Shaping a nanobody against TusB

A surface that mixes exposed hydrophobic side chains with hydroxyls, histidines and charges poses an awkward chemical problem: a binder must cover the oily parts while compensating the polar groups for the water they lose. The site considered here is such a surface, formed by helices and loops of the sulfurtransferase complex subunit TusB from Vibrio.

The target sequence is: MLHLIKSSHALEEALLLCTASDAIVLLEEAVYAATSVHPLRSLLPKQGVYVLHADVLARGLESRLSTNIPIVDYHQLVDLTVEHSPSLTWS

The starting nanobody is: EVQLLESGGGEVQPGGSLRLSCAASGFTFTDYDSSWYRQAPGKQREWVSIIYTDGFTDYAESVKGRFTISRDNAKNTLYLQMSSLRAEDTAVYYCARKNPENPDESGEEGWYWGQGTLVTVKP

Predicted complex (target, then binder):
Amino acid sequence: MLHLIKSSHALEEALLLCTASDAIVLLEEAVYAATSVHPLRSLLPKQGVYVLHADVLARGLESRLSTNIPIVDYHQLVDLTVEHSPSLTWS
Amino acid sequence: EVQLLESGGGEVQPGGSLRLSCAASGFTFTDYDSSWYRQAPGKQREWVSIIYTDGFTDYAESVKGRFTISRDNAKNTLYLQMSSLRAEDTAVYYCARKNPENPDESGEEGWYWGQGTLVTVKP
Repeated sequence: MLHLIKSSHALEEALLLCTASDAIVLLEEAVYAATSVHPLRSLLPKQGVYVLHADVLARGLESRLSTNIPIVDYHQLVDLTVEHSPSLTWS
Repeated sequence: EVQLLESGGGEVQPGGSLRLSCAASGFTFTDYDSSWYRQAPGKQREWVSIIYTDGFTDYAESVKGRFTISRDNAKNTLYLQMSSLRAEDTAVYYCARKNPENPDESGEEGWYWGQGTLVTVKP
């Protein structure tokens, strides 16, 4: 299953239901959770977590992200939705 | 020299309000991510709120809707406006600024800390 996460509140809720085979994409304001300063960063799974490049760029966070979280473009996001079907969006 | 000085703590009745201040010297708050943390007696220090350099704010779920972080660039001061205070909000509150020399550190080594200001919400 792919979890599309749009806020830090939504991330906390999704992590309660996320399994080891699930993947997470951080979108919109949720991309702040990928910064080293964010308290939720330490709760993210070590694998299967991604951030959308467009949302990172829009917020000027490129240099602030943890090096362990892959950045994906929209094409790669579509590939993830196919690979991890079905997907669930959290706002 | 980087210094953080918290003030505004005190005793308050349940449902009351306080505003905490953190005066900075040796740096400008707008240049660094900054946070409030708190430590209740016998508990580990816990995060309360963060403000990023771009002005984005976030809050621990336990305080969301009751607390507001802000800063005043002219006074070089970080604030925490607390309202609807509860007994469980009793703690020493710490102002913190990100330590750029340890950018990936999340614990005490990742932040510069003030000495704290005590907030007591009477039962």

All structures and outcomes here are computed predictions, untested by experiment. Each step alters the best design so far, called the reference, and is compared with it.

We begin with F56Y in CDR2, where the binder's Phe56 rests against target Glu29 and Tyr32. The variant is predicted to be a comparable hit to the reference, which stays in place. Tyrosine keeps both contacts, so its hydroxyl seems to add little.

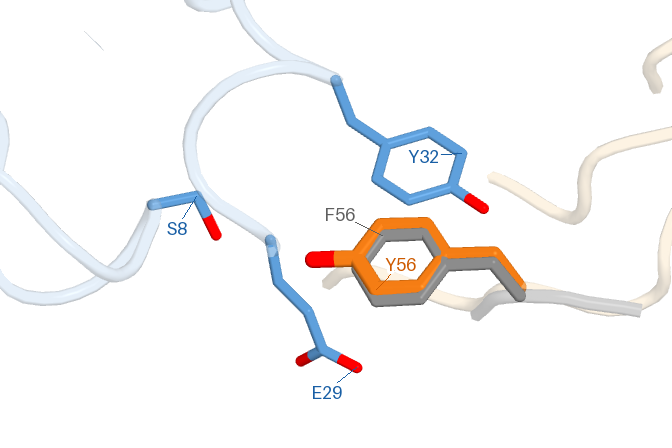
F56Y is shown with the old side chain in gray, the new one in orange, and target Ser8, Glu29 and Tyr32 in blue. In every panel, a dashed line is a polar contact in that particular model; the description keeps to bonds found in a majority of the models.

T53Y enlarges a CDR2 threonine that only grazes target Arg64. What it produces is weaker predicted binding, so threonine stays. No reliable pose emerges to explain the loss.

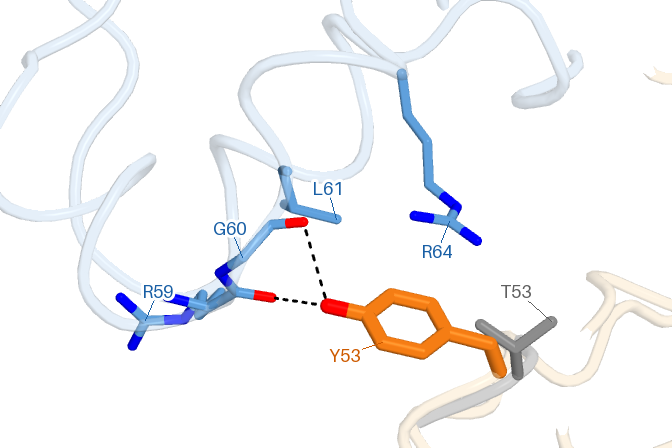
T53Y is shown beside target Arg59, Gly60, Leu61 and Arg64.

Y52N replaces a CDR2 tyrosine that lies against target Tyr32, Thr35, Val37 and His38, and hydrogen-bonds to Thr35 and the Tyr32 backbone. Adding it is expected to make binding far weaker, and it is dropped. The pose becomes uncertain, but asparagine is probably too short to fill the ring's space or reach its polar partners.

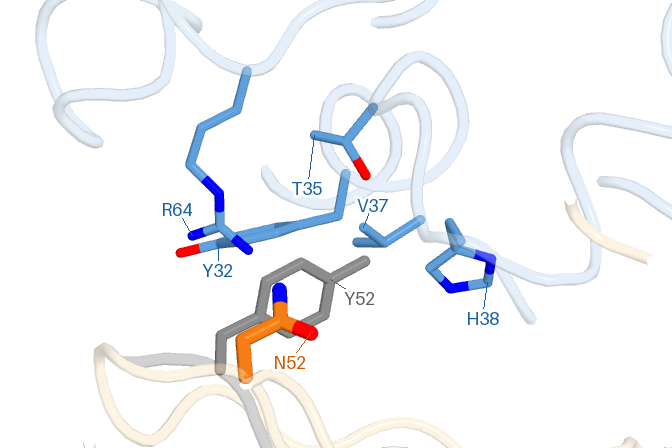
Y52N is shown among target Tyr32, Thr35, Val37 and His38.

P103D changes a CDR3 proline whose backbone hydrogen-bonds to target Ser36. This binder is predicted to be a far stronger hit and becomes the reference. Asp103 merely brushes target Ser36 and Ser66, so direct contacts do not explain the gain. A freer backbone, or negative charge near the target's arginines, may contribute.

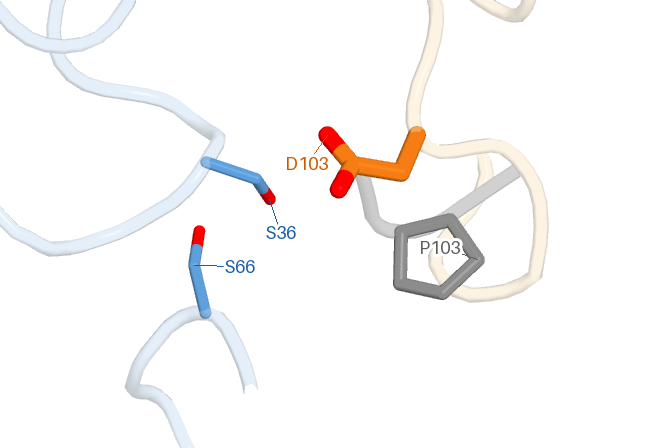
P103D is shown near target Ser36 and Ser66, with the old binder laid onto the new pose.

D33W replaces a CDR1 aspartate that touches target Val37 and forms a salt bridge with target Arg64. The modelled result is far weaker binding, and Asp33 stays. There is no dependable pose, though lost charge pairing and added bulk are both plausible causes.

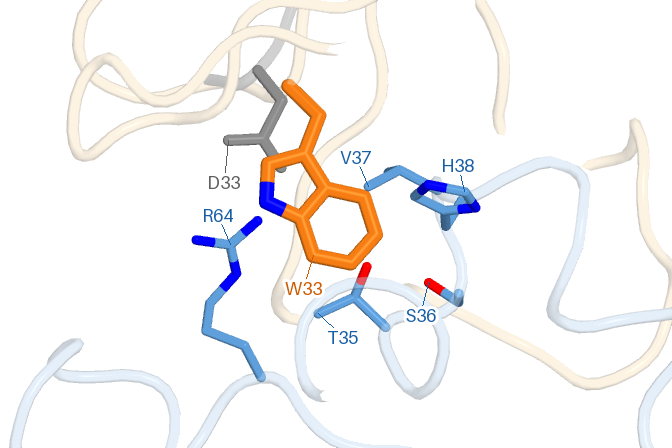
D33W is laid onto the earlier pose, near target Thr35, Val37 and Arg64.

F56V swaps the binder's ring beside target Glu29 and Tyr32 for a small branched side chain. This is expected to weaken binding greatly and is not kept. The variant cannot be placed with confidence. Since tyrosine is tolerated here, the position seems to need the reach and flat face of a large ring.

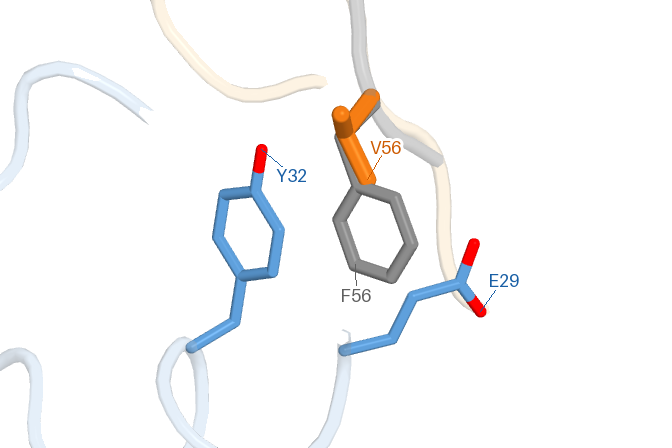
F56V is laid onto the earlier pose, beside target Glu29 and Tyr32.

D33S/T53Y alters two binder residues near target Arg64: the aspartate that pairs with it and the threonine that skims it. The pair makes a far weaker predicted hit and is set aside. Ser33 still touches target Val37 but has no salt bridge. Tyr53 meets target Leu61 and Arg64 and hydrogen-bonds to the target backbone at Arg59 and Gly60, while the backbone of binder Asp31 bonds to that same Arg64. However, binder Tyr52 loses both hydrogen bonds and its packing against target Thr35. The new contacts apparently cannot repay these losses.

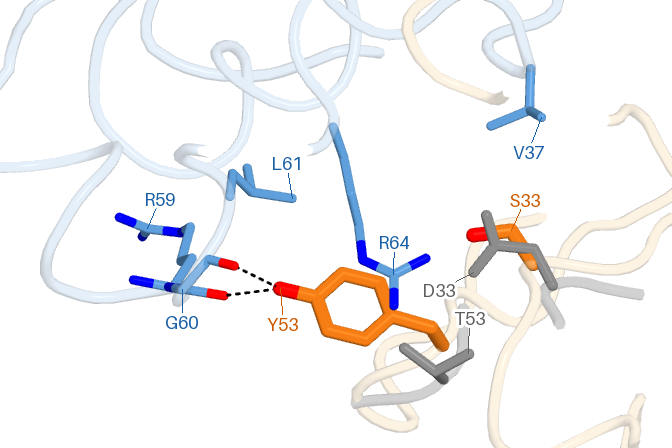
D33S/T53Y is shown with target Val37, Arg59, Gly60, Leu61 and Arg64.

F56S/K98R removes the ring next to target Glu29 and Tyr32 and changes a CDR3 lysine lying against target Ser36 and Val37. What it produces is far weaker computed binding, with no trustworthy pose, and neither substitution is kept. Losing the ring could suffice, as F56V suggests, so the arginine's own effect is unknown.

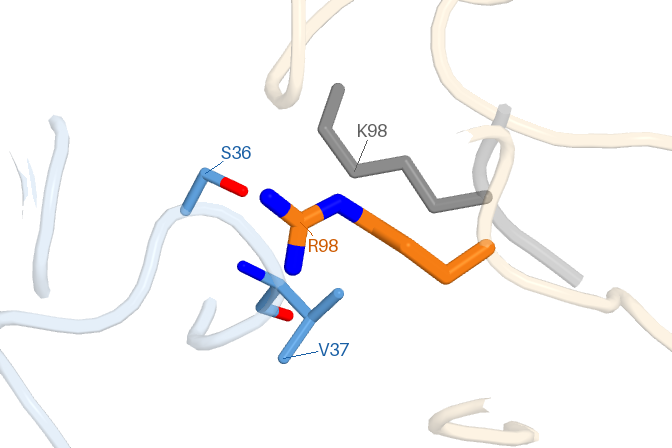
K98R is laid onto the earlier pose, near target Ser36 and Val37.

D33W/F56H puts tryptophan in place of the binder's partner for target Arg64, and histidine in place of its ring beside target Tyr32. Adding both is predicted to make binding far weaker, leaving the reference unchanged. The pose is unresolved, and because D33W is very costly alone, we learn little about histidine.

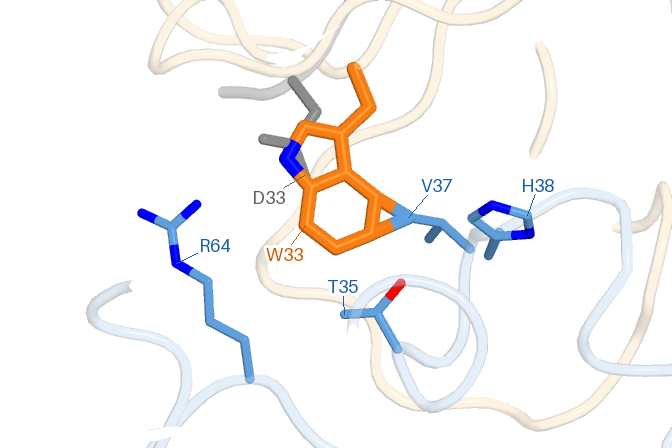
D33W is shown with target Thr35, Val37, His38 and Arg64.

K98Y places an aromatic ring where the binder's lysine meets target Ser36 and Val37. The variant is a weaker predicted hit and is discarded. Tyr98 retains only the Val37 contact. Binder Trp47 and Tyr52 gain packing against target Leu40 and His38, while binder Asp54 and Glu61 lose it against target Tyr32 and His9, suggesting that the ring nudges the whole interface.

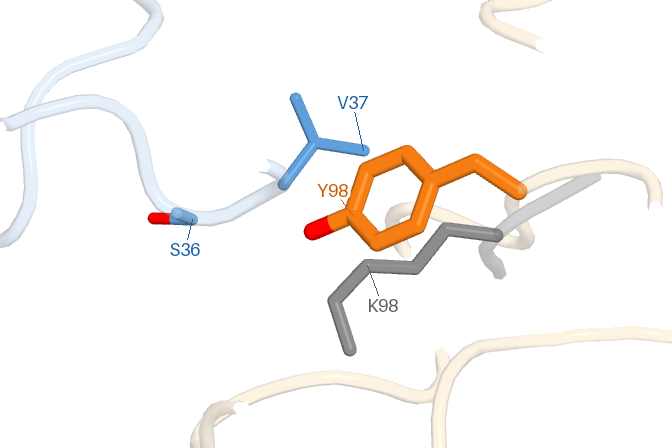
K98Y is shown beside target Ser36 and Val37.

E108P changes a CDR3 glutamate that has no lasting contact with TusB. The modelled result is essentially unaltered binding, and the reference stands. Proline makes no steady contact either, which probably explains the indifference.

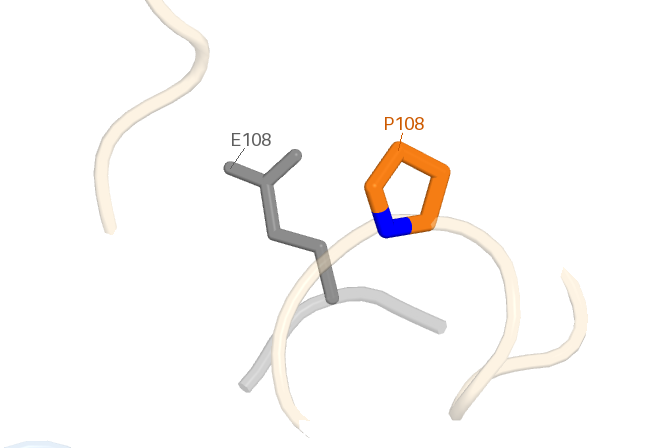
E108P is shown with no target residue close enough to draw.

D33I offers a hydrophobic side chain where the binder's aspartate meets target Val37 and Arg64. It is expected to make binding far weaker and is dropped. Ile33 touches both residues but cannot form the salt bridge. Binder Ile50 also loses contact with target Val37, and binder Glu61 with target His9. Every replacement tried for Asp33 removes its charge, making that the likely common cost.

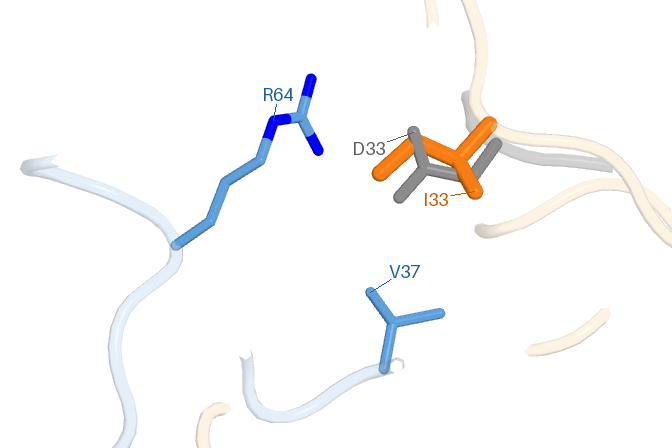
D33I is shown with target Val37 and Arg64.

D54L replaces a CDR2 aspartate that both leans on target Tyr32 and hydrogen-bonds to it. This binder is predicted to be a far weaker hit, so Asp54 stays. No reliable pose is available, but leucine's inability to supply that side-chain hydrogen bond is a plausible reason.

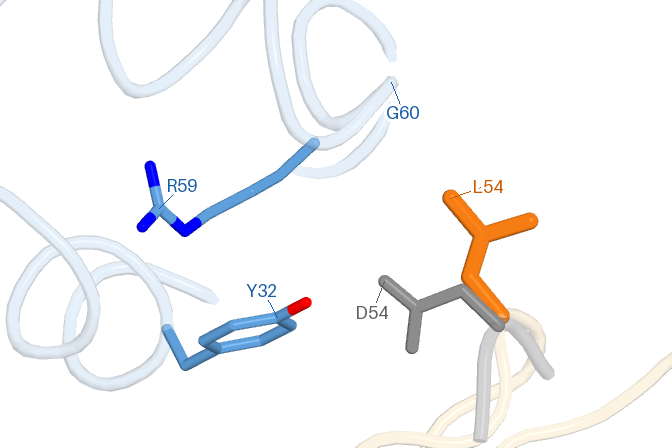
D54L is laid onto the earlier pose, near target Tyr32, Arg59 and Gly60.

K98L/P100E changes the CDR3 lysine against target Ser36 and Val37, along with a proline that has no steady target contact. What it produces is tighter predicted binding, and both substitutions join P103D in the reference. Leu98 covers target Val37, and Glu100 lies against target Arg64 in a salt bridge. Binder Tyr52 gains contact with target His38 and Arg64, and the backbone of binder Glu101 hydrogen-bonds to target Ser36, although binder Asp33 no longer touches target Val37. Both new side chains seem to suit their partners, but neither can be credited alone.

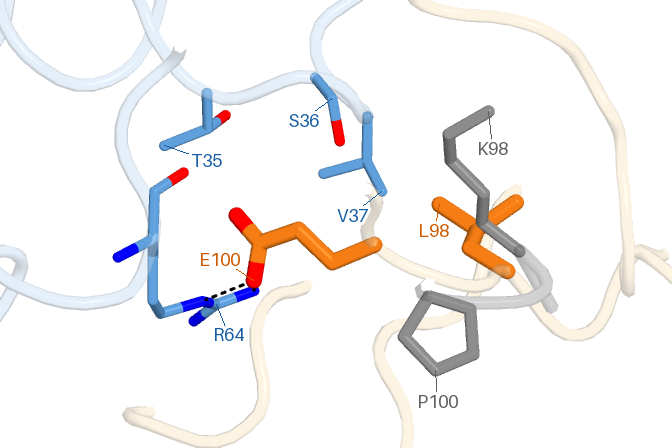
K98L/P100E is shown with target Thr35, Ser36, Val37 and Arg64.

W111F shrinks a CDR3 tryptophan that just reaches target Val37. Adding it is expected to make binding weaker, so Trp111 remains. Phe111 has no persistent target contact, and the bond from binder Glu101 to target Ser36 disappears. The larger ring may help hold the loop in position.

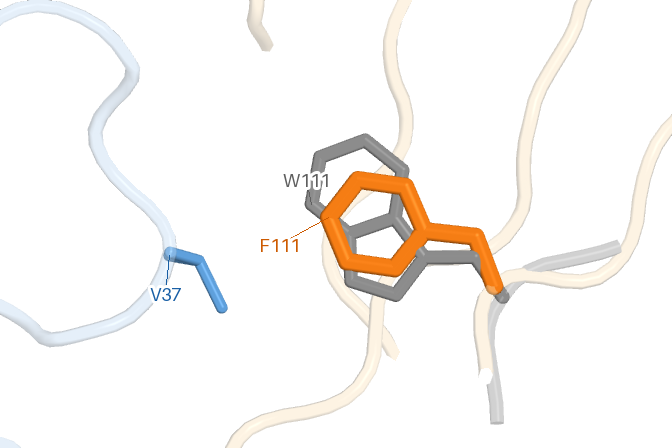
W111F is shown near target Val37.

Y52R/N102R puts arginines in place of the binder tyrosine nestled among target Tyr32, Thr35, Val37, His38 and Arg64, and a CDR3 asparagine that grazes target Thr67. The variant is a far weaker predicted hit, lacks a dependable pose and is discarded. Y52N suggests that losing the tyrosine could be enough, and positive charge near target Arg64 may add to the cost.

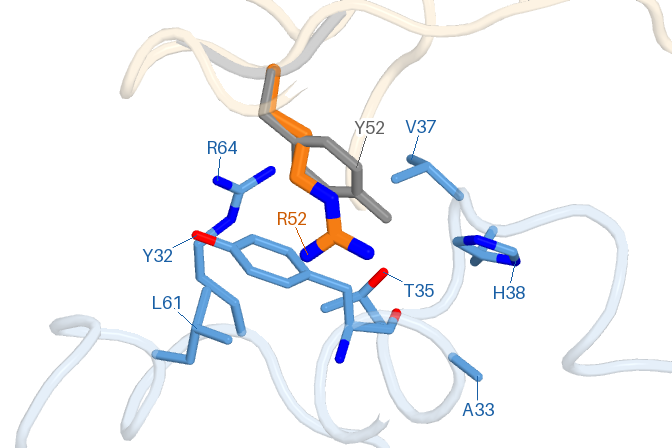
Y52R is laid onto the earlier pose, among target Tyr32, Thr35, Val37, His38 and Arg64.

D103Y replaces the binder aspartate that now lightly touches target Arg41, Ser66 and Thr67. The computed result is far weaker binding, and Asp103 is retained. Tyr103 settles against target Ser36 and Val37, but binder Glu100 loses its packing and salt bridge with target Arg64, and binder Glu101 its bond to target Ser36. The ring appears to gain its contacts by pulling the loop out of place.

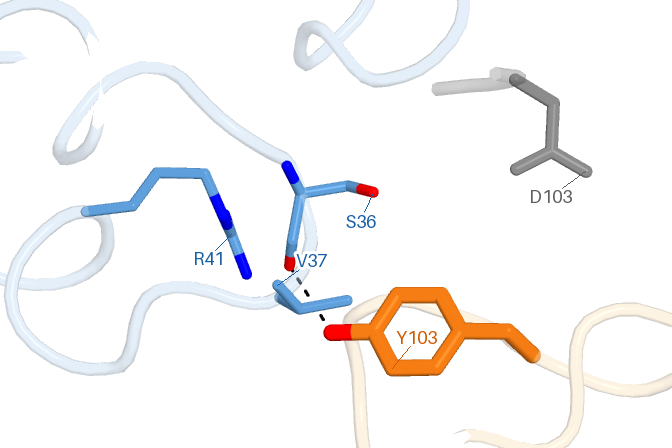
D103Y is shown near target Ser36, Val37 and Arg41, with the old binder laid onto the new pose.

The best design overall carries K98L/P100E/P103D. It has a confidently modelled interface and is predicted to bind far better than the start.

Its sequence is: EVQLLESGGGEVQPGGSLRLSCAASGFTFTDYDSSWYRQAPGKQREWVSIIYTDGFTDYAESVKGRFTISRDNAKNTLYLQMSSLRAEDTAVYYCARLNEENDDESGEEGWYWGQGTLVTVKP

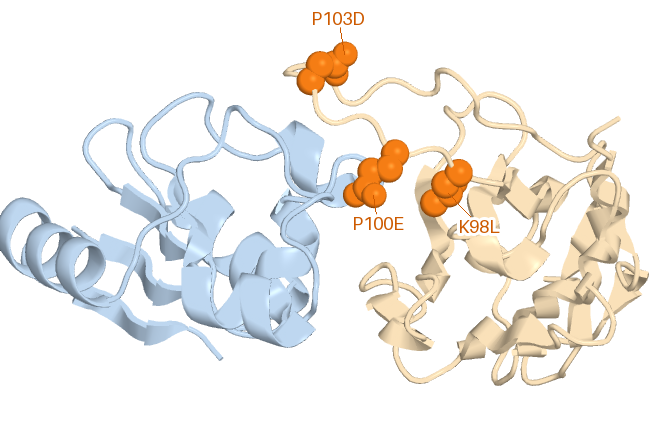
The whole final complex shows TusB in pale blue, the binder in pale orange, and the side chains that differ from the start as orange spheres.

Against this site, the predictions favor an aromatic core in CDR2 with acidic residues around it. Binder position 52 wants tyrosine, for packing and hydrogen bonds along the target stretch from Tyr32 to His38. Position 56 wants phenylalanine or tyrosine, and position 54 a hydrogen-bonding aspartate, both facing target Tyr32. Binder Asp33 and Glu100 pair with target Arg64, while binder Leu98, tested only together with Glu100, covers target Val37. In CDR3, Asp103 and Trp111 are favored despite little direct contact. The framework contacts of Trp47, Asp58 and Glu61 are present in the final model, but their preferences are untested.

The predictions argue against stripping away the CDR2 rings, neutralizing binder Asp33 or Asp54, and putting tyrosine at binder positions 53, 98 or 103. Extra packing seems a poor trade here whenever it costs an existing salt bridge or hydrogen bond.